Designing a minibinder against a Lactococcus excisionase

The target, an excisionase from Lactococcus or one domain of it: MDINNFPDILVSKKQLIDNYFPVFKMKTLEKYMTAIKKDDDFKCIITYGSSRMPMINVKGFFLYLQNRQNKMYK

The starting design, a minibinder of 74 residues: SEEAEKLALKVAKAIKEDDPEKIVIYAKKLVNALPSEEEYEKYADKVAKLAKNDKNGKKVYKLLKNFWKRKQKQ

The two are predicted to dock like this:
């Protein structure tokens, strides 16, 4: 079990950086989101309410990072 | 411990590479490997000293603190 529990909640880009992943810069996060939108397994972690503001699942984003690292070593 | 030392070195390398994905993954693994607040403070201090000389310094410290706090809530 992941002892660093990330919440299963939707947050804005700024909240994701400020509250959970402060080592990410906004420009970098946007590049990751572009890649996530093309990933059939992970695109669901991004939600558009009004199409003007994407919301990102916090736990989902961490799992995406884990998945990227696991694939790099296979 | 040996595992914590290896992970701290990986975090330090990721900081120097300015690779936020690796910083997140290895910082989480490091915190997960720490059995006590005493060891957390030791390794947080080591990483913070490295980060003081790097643009990600404050952000890496904040990331480690957030992971530790979440671990304590388990």

The site on the target combines a loop running from Phe21 to Lys25, a helical surface bearing Tyr32, Phe62, Leu65, Arg68 and Gln69, and a loop near the N-terminus that includes Asn5 and Phe6. The binder meets it with its second and fourth helices. Every structure and every effect on binding described here comes from a computer model's assessment of the interface, and none is measured. Each variant is made from and compared with the parent sequence, the best design up to that point, and mutations are always in the binder.

1. What does leucine in place of Asn32 do, where helix 2 only grazes the target's Ile3? The mutation is predicted to be neutral, and the parent sequence stays. Leucine does settle against Ile3, but a small hydrophobic contact at the edge of the site seems to be worth little.

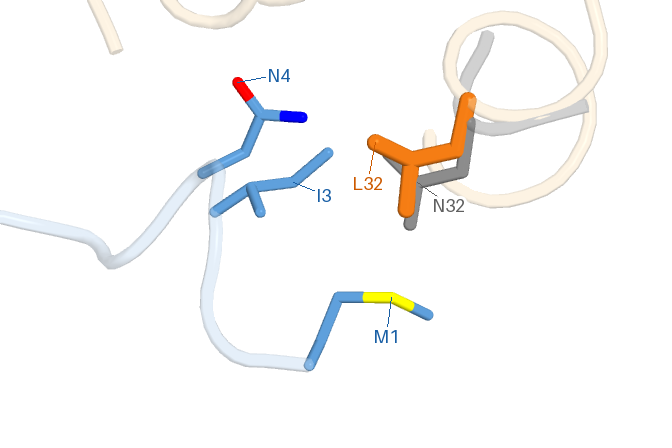
Leucine in place of Asn32 near the target's Met1, Ile3 and Asn4, with the old side chain gray, the new one orange and target residues blue. Only one of the repeated predictions is pictured each time, with dashes for its possible hydrogen bonds; only those that persist from model to model count as bonds in the text.

2. How about asparagine in place of Val24, which rests on the target's Phe21, Phe62 and Leu65? This variant is far less likely to bind, by the model, and is dropped. No reliable bound structure emerges. Those three side chains form a hydrophobic patch, where an amide would probably give up its water without finding hydrogen-bond partners.

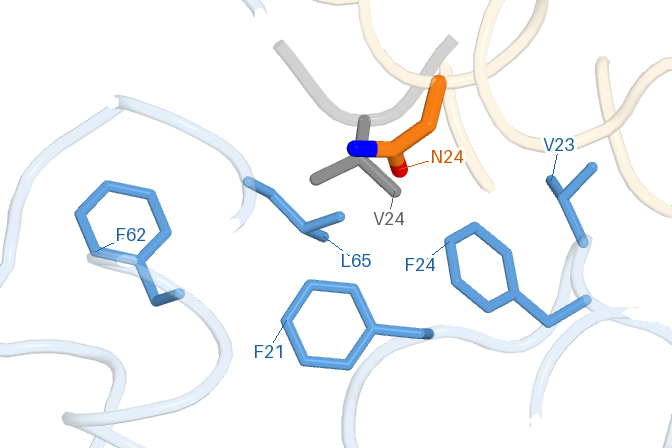
Asparagine in place of Val24, with the target's Phe21, Phe24, Phe62 and Leu65.

3. What follows from arginine in place of Glu21 together with leucine in place of Val24? The valine sits on that same patch, while the glutamate hydrogen-bonds to the target's Tyr32 and Gln69 and forms a salt bridge with its Arg68. The pair ranks far worse and is discarded. The model cannot place the binder with confidence. Arginine may repel Arg68 and leucine may crowd the patch, but their effects cannot be separated.

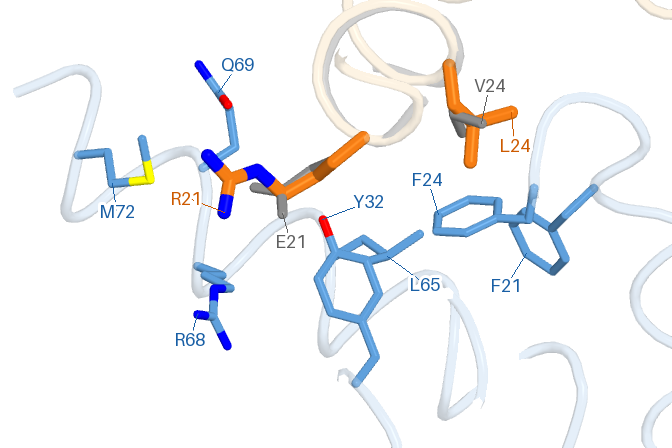
Arginine in place of Glu21 and leucine in place of Val24, with the target's Phe21, Tyr32, Leu65, Arg68 and Gln69.

4. Consider proline in place of Asp18 and methionine in place of Val31: what happens when the first position merely brushes the target's Lys25 and the second makes no lasting contact? The mutations are expected to hurt badly and are not kept. The docking becomes uncertain, which the old contacts do not explain. Proline could distort the loop leading into helix 2, or methionine could disturb the binder's own packing.

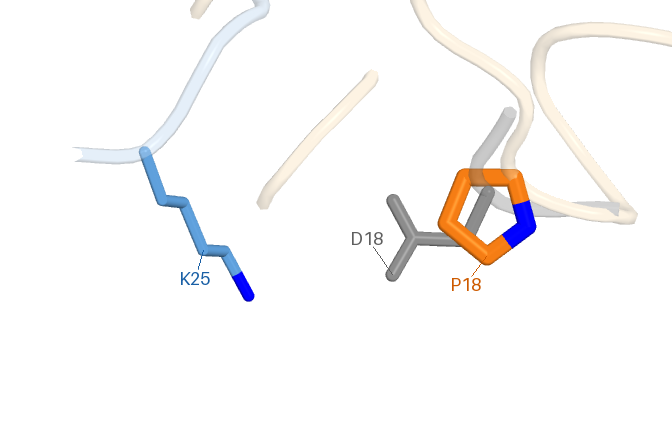
Proline in place of Asp18, laid onto the parent sequence's pose beside the target's Lys25.

5. And serine in place of Lys22, with glutamate in place of Lys71? The first lysine lightly touches the target's Gln69 and Met72, and the second has no steady partner. This variant is inferior by the score, so the parent sequence stands. Serine just reaches Gln69, and glutamate skims the target's Asp2. Elsewhere, the binder's Lys62 and Leu63 lose their packing on the target's Pro22 and Val23, respectively, suggesting a shift of helix 4.

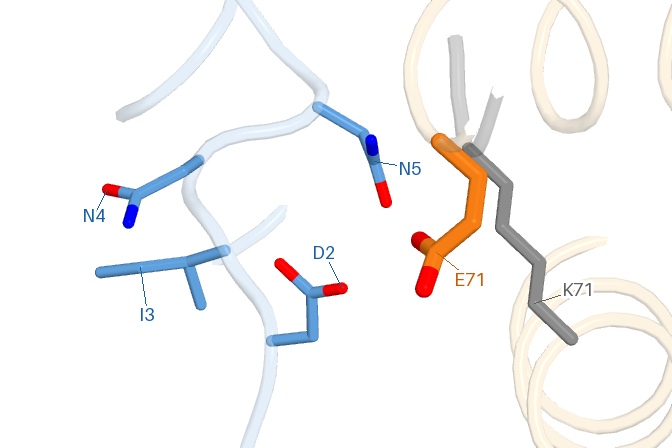
Glutamate in place of Lys71, with the target's Asp2, Ile3, Asn4 and Asn5.

6. What comes of glutamate in place of Lys28 and leucine in place of Asn66? The lysine lies against the target's Phe62, and the asparagine hardly meets its Asn19. The variant ranks better and becomes the parent sequence. Leu66 packs against the target's Tyr20 and Pro22, while Glu28 keeps the Phe62 contact but lies near the like-charged Asp2. The binder's Ile25 slips off Phe62. Covering two rings with leucine is a plausible source of the gain, though neither mutation is tested alone.

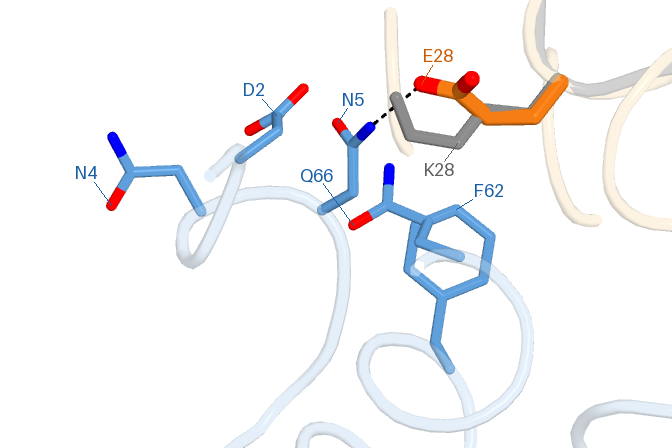
Glutamate in place of Lys28, with the target's Asp2, Asn4, Phe62 and Gln66.

7. Does methionine in place of Asn56, a helix 4 residue in faint contact with the target's Lys25, make a difference? It ranks about level and is left behind. Methionine reaches the target's Val23, but the binder's Leu66 comes away from the target's Pro22, so one hydrophobic contact may simply replace another.

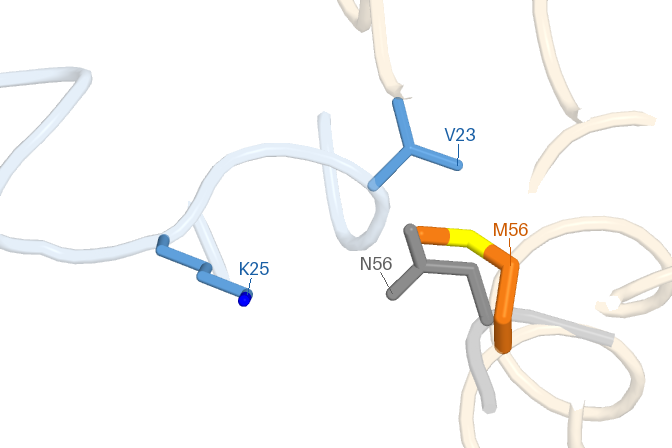
Methionine in place of Asn56, with the target's Val23 and Lys25.

8. What of isoleucine in place of Lys59 and tyrosine in place of Arg70? The lysine lies across the target's Pro22 and Val23; the arginine rests on its Asn5 and Phe6 and hydrogen-bonds to the Asn5 backbone. The combination is predicted to be strongly deleterious and is rejected. Both new residues keep the packing, but that hydrogen bond disappears. The binder's Lys62 also loses its hold on the target's Asp18 backbone and Pro22, and Leu63 leaves Val23. Either mutation could be unseating helix 4.

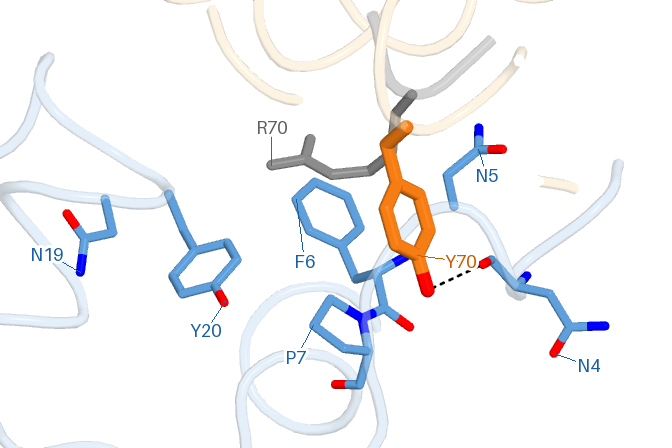
Tyrosine in place of Arg70, with the target's Asn5, Phe6, Asn19 and Tyr20.

9. How does the binder fare with leucine in place of both Phe67, which packs against the target's Phe6, and Gln74, which hydrogen-bonds to its Asn5? By the model, it is about as likely to bind as before, and neither mutation is adopted. Leu67 still meets Phe6, and Leu74 trades the hydrogen bond for packing on the target's Ile3 and Asn5. This end of the interface appears tolerant.

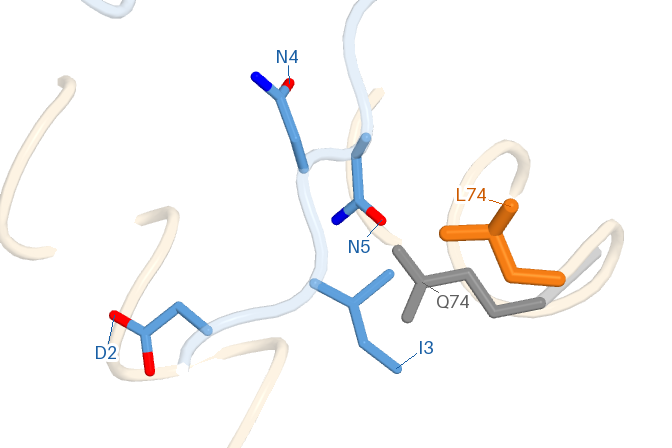
Leucine in place of Gln74, with the target's Asp2, Ile3, Asn4 and Asn5.

10. What would phenylalanine in place of Glu21 do, at the position bonded to the target's Tyr32, Arg68 and Gln69? It is far inferior by the score and goes no further. The ring packs broadly against the target's Phe24, Tyr32, Tyr64, Leu65 and Arg68, yet it can form neither the hydrogen bonds nor the salt bridge. Extra nonpolar contact apparently cannot replace them.

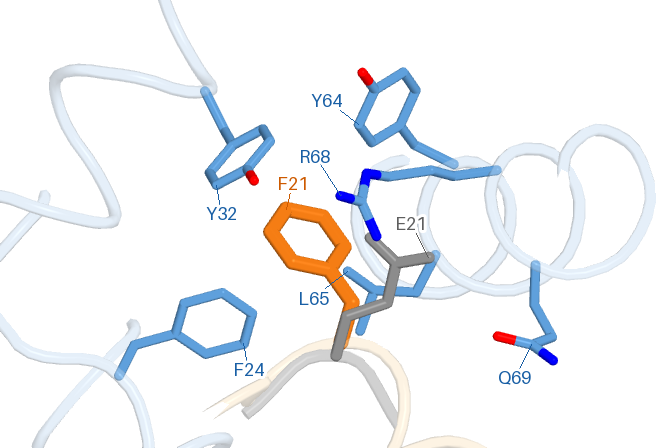
Phenylalanine in place of Glu21, with the target's Phe24, Tyr32, Tyr64, Arg68 and Gln69.

11. Suppose we put methionine in place of Pro20, which touches the target's Val23 and Phe24, and tyrosine in place of Leu63, which touches its Pro22 and Val23? The variant ranks much worse and is abandoned. No convincing complex forms in the model. Both mutations add bulk against the same target loop, so crowding is a reasonable guess, with the blame unassigned.

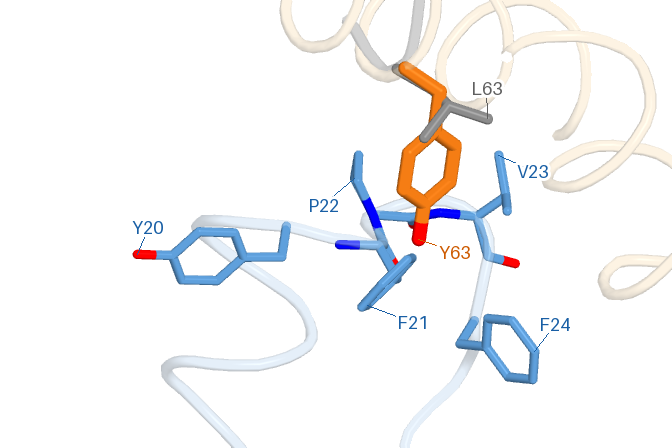
Tyrosine in place of Leu63, laid onto the parent sequence's pose with the target's Phe21, Pro22 and Val23.

12. What about phenylalanine in place of Lys59 alone, over the target's Pro22 and Val23? This is expected to hurt greatly, and the lysine stays. The binder's placement is no longer dependable. Lysine can lay its flexible carbon chain on a hydrophobic surface while its charge stays in water, something neither this ring nor the earlier isoleucine can imitate.

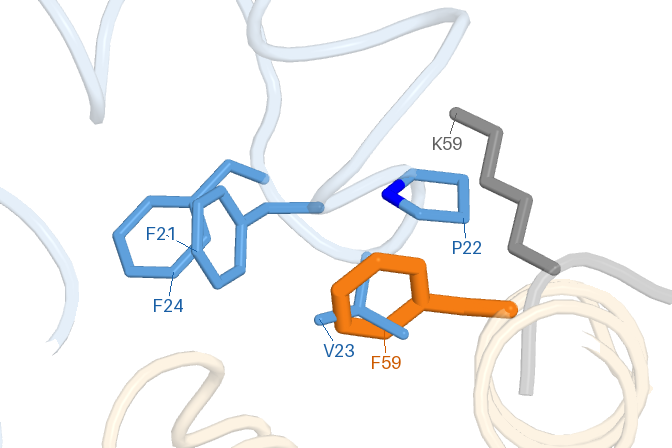
Phenylalanine in place of Lys59, laid onto the parent sequence's pose with the target's Pro22, Val23 and Phe24.

13. Does lysine in place of Tyr26 matter, when the tyrosine in this parent sequence only skims the target's Tyr73? The ranking hardly moves, and the mutation is passed over. Lysine touches Tyr73 just as lightly, while contacts reshuffle around the target's N-terminal loop. The position seems to contribute little.

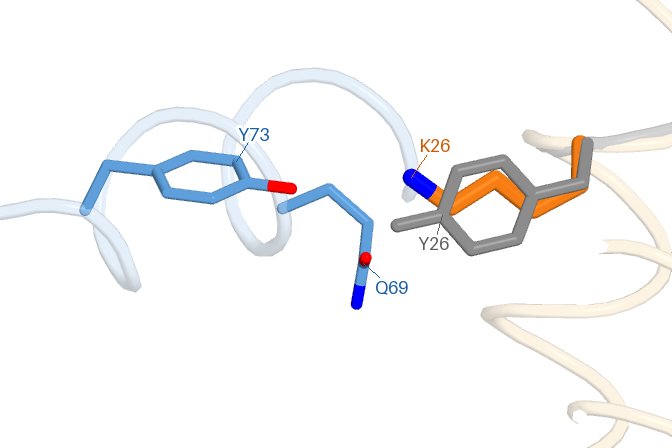
Lysine in place of Tyr26, with the target's Gln69 and Tyr73.

14. What does aspartate in place of Glu21, the same charge on a shorter chain, do to the contacts with the target's Tyr32, Leu65, Arg68 and Gln69? The variant is less likely to bind, by the model, so glutamate remains. Aspartate keeps the Tyr32 hydrogen bond and the Arg68 salt bridge but no longer reaches Gln69 or Leu65. The retained charge probably explains why it suffers less than phenylalanine, and the missing length why it still falls short.

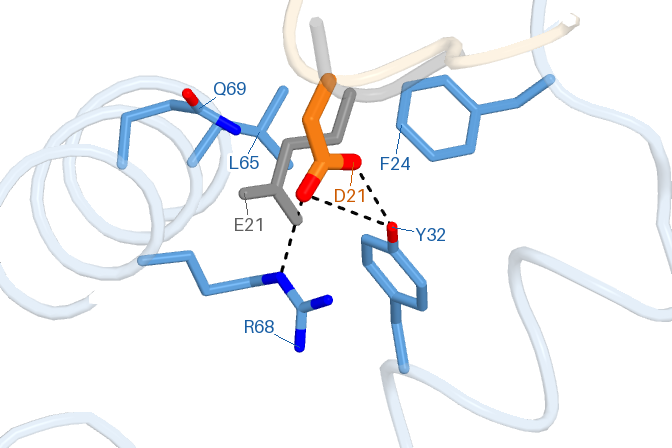
Aspartate in place of Glu21, with the target's Tyr32, Leu65, Arg68 and Gln69.

15. How does arginine in place of Pro20 behave against the target's Val23 and Phe24? It is predicted to be deleterious and is set aside. Arginine keeps both contacts and adds a hydrogen bond to the Val23 backbone, but it brings positive charge close to the target's Lys25, and the binder's Ile23 loses Val23. Repulsion, or the loss of proline's compact rigidity, may outweigh the new bond.

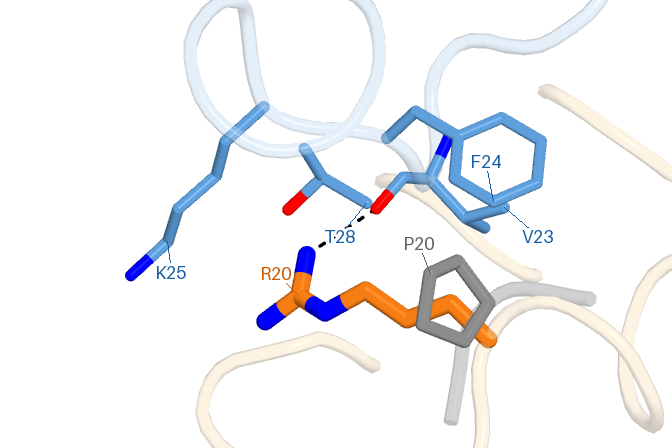
Arginine in place of Pro20, with the target's Val23, Phe24 and Lys25.

16. And phenylalanine in place of Leu63, another residue on the target's Pro22 and Val23? It ranks far worse, and leucine is retained. The ring leaves Val23 for the target's Phe6, and the binder's Lys62 lets go of the target's Asp18 backbone and Pro22. Despite new contacts for the binder's Arg70, an aromatic ring seems to fit this spot poorly, in keeping with the earlier tyrosine variant.

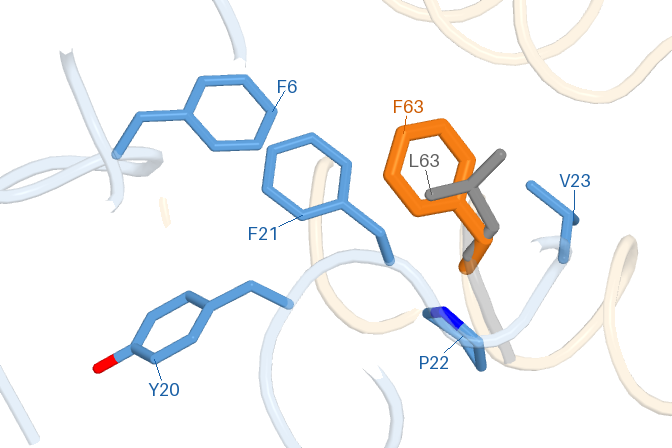
Phenylalanine in place of Leu63, with the target's Phe6, Pro22 and Val23.

17. What is the effect of methionine in place of Phe67, the ring lying against the target's Phe6? This variant is superior by the score and takes over as the parent sequence. Methionine only grazes Phe6, the binder's Leu66 loses the target's Tyr20, and its Gln74 loses the hydrogen bond to Asn5. The contacts therefore do not account for the gain; perhaps a flexible, unbranched chain lets helix 4 settle more comfortably.

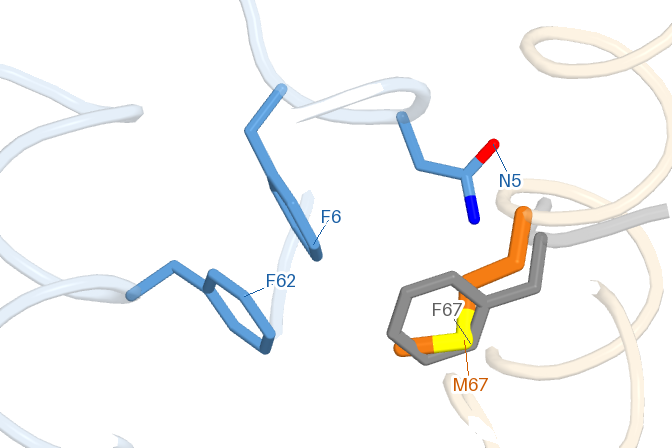
Methionine in place of Phe67, with the target's Asn5, Phe6 and Phe62.

18. What changes with glutamine in place of Glu28, which leans on the target's Phe62? The mutation is expected neither to help nor to hurt, and glutamate stays. Glutamine keeps Phe62 and also meets the target's Phe6. A negative charge thus seems unnecessary here.

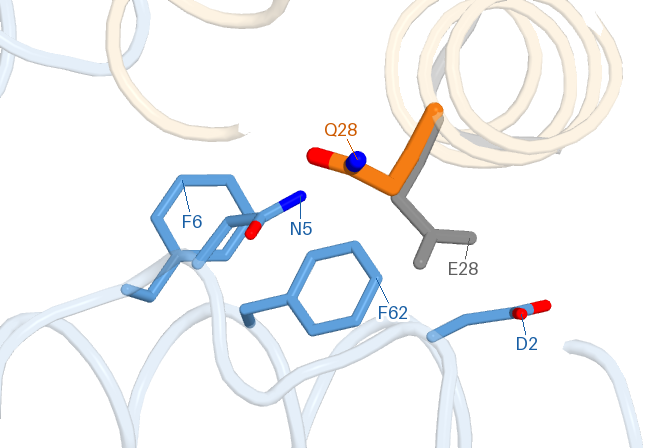
Glutamine in place of Glu28, with the target's Asp2, Phe6 and Phe62.

19. What do glutamate in place of Pro35 and methionine in place of Asn56 bring, when neither old residue steadily touches the target? The pair ranks much the same as the parent sequence and is not taken up. Glu35, in a loop, stays clear of the target, while Met56 again finds the target's Val23, a contact that once more brings no evident benefit.

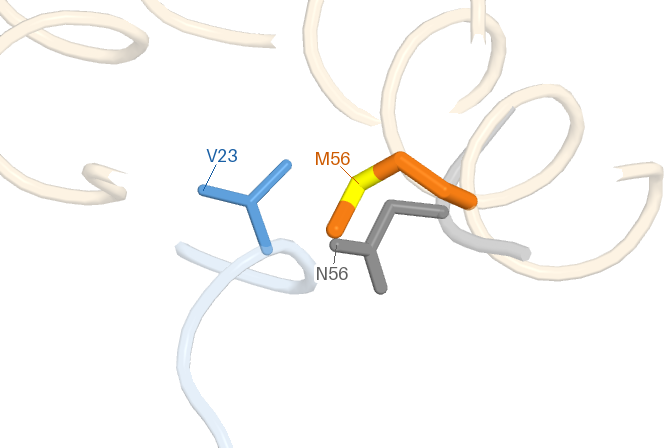
Methionine in place of Asn56, with the target's Val23.

The best design overall is variant 17, with glutamate in place of Lys28, leucine in place of Asn66 and methionine in place of Phe67. It ranks far better than the starting design, and its interface is predicted with confidence.

Its sequence: SEEAEKLALKVAKAIKEDDPEKIVIYAEKLVNALPSEEEYEKYADKVAKLAKNDKNGKKVYKLLKLMWKRKQKQ

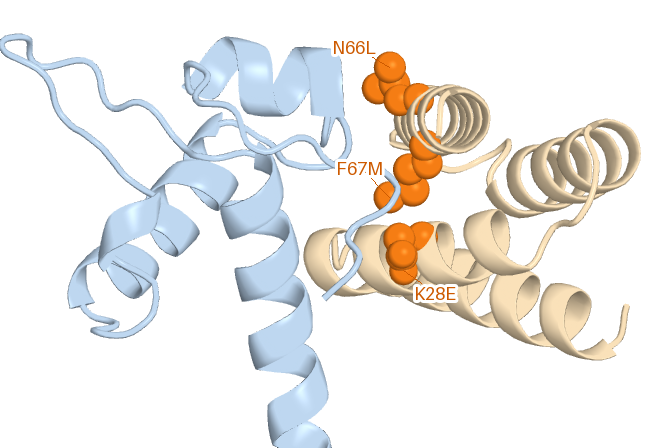
The whole final complex, with the target pale blue, the binder pale orange and the side chains that differ from the start as orange spheres.

What, then, does this target want? On the binder's helix 2, the predictions favor glutamate at position 21, with the charge and reach to engage the target's Tyr32, Arg68 and Gln69. They favor a small hydrophobic residue at 24, on the target's Phe21, Phe62 and Leu65, flanked by the compact Pro20 on Val23 and Phe24 and by Ile25 on the target's helix.

On helix 4, they favor Lys59, Leu63 and Leu66 around the target's Pro22 and Val23, with Lys62 bonded to its Asp18 backbone, and methionine over phenylalanine at 67. Binder positions 26, 32 and 56 appear forgiving, as does 28 between glutamate and glutamine, and added hydrophobic contact at the rim earns little. The predictions argue against asparagine at 24, a shorter or nonpolar side chain at 21, arginine at 20 beside the target's Lys25, and aromatic rings at 59 or 63.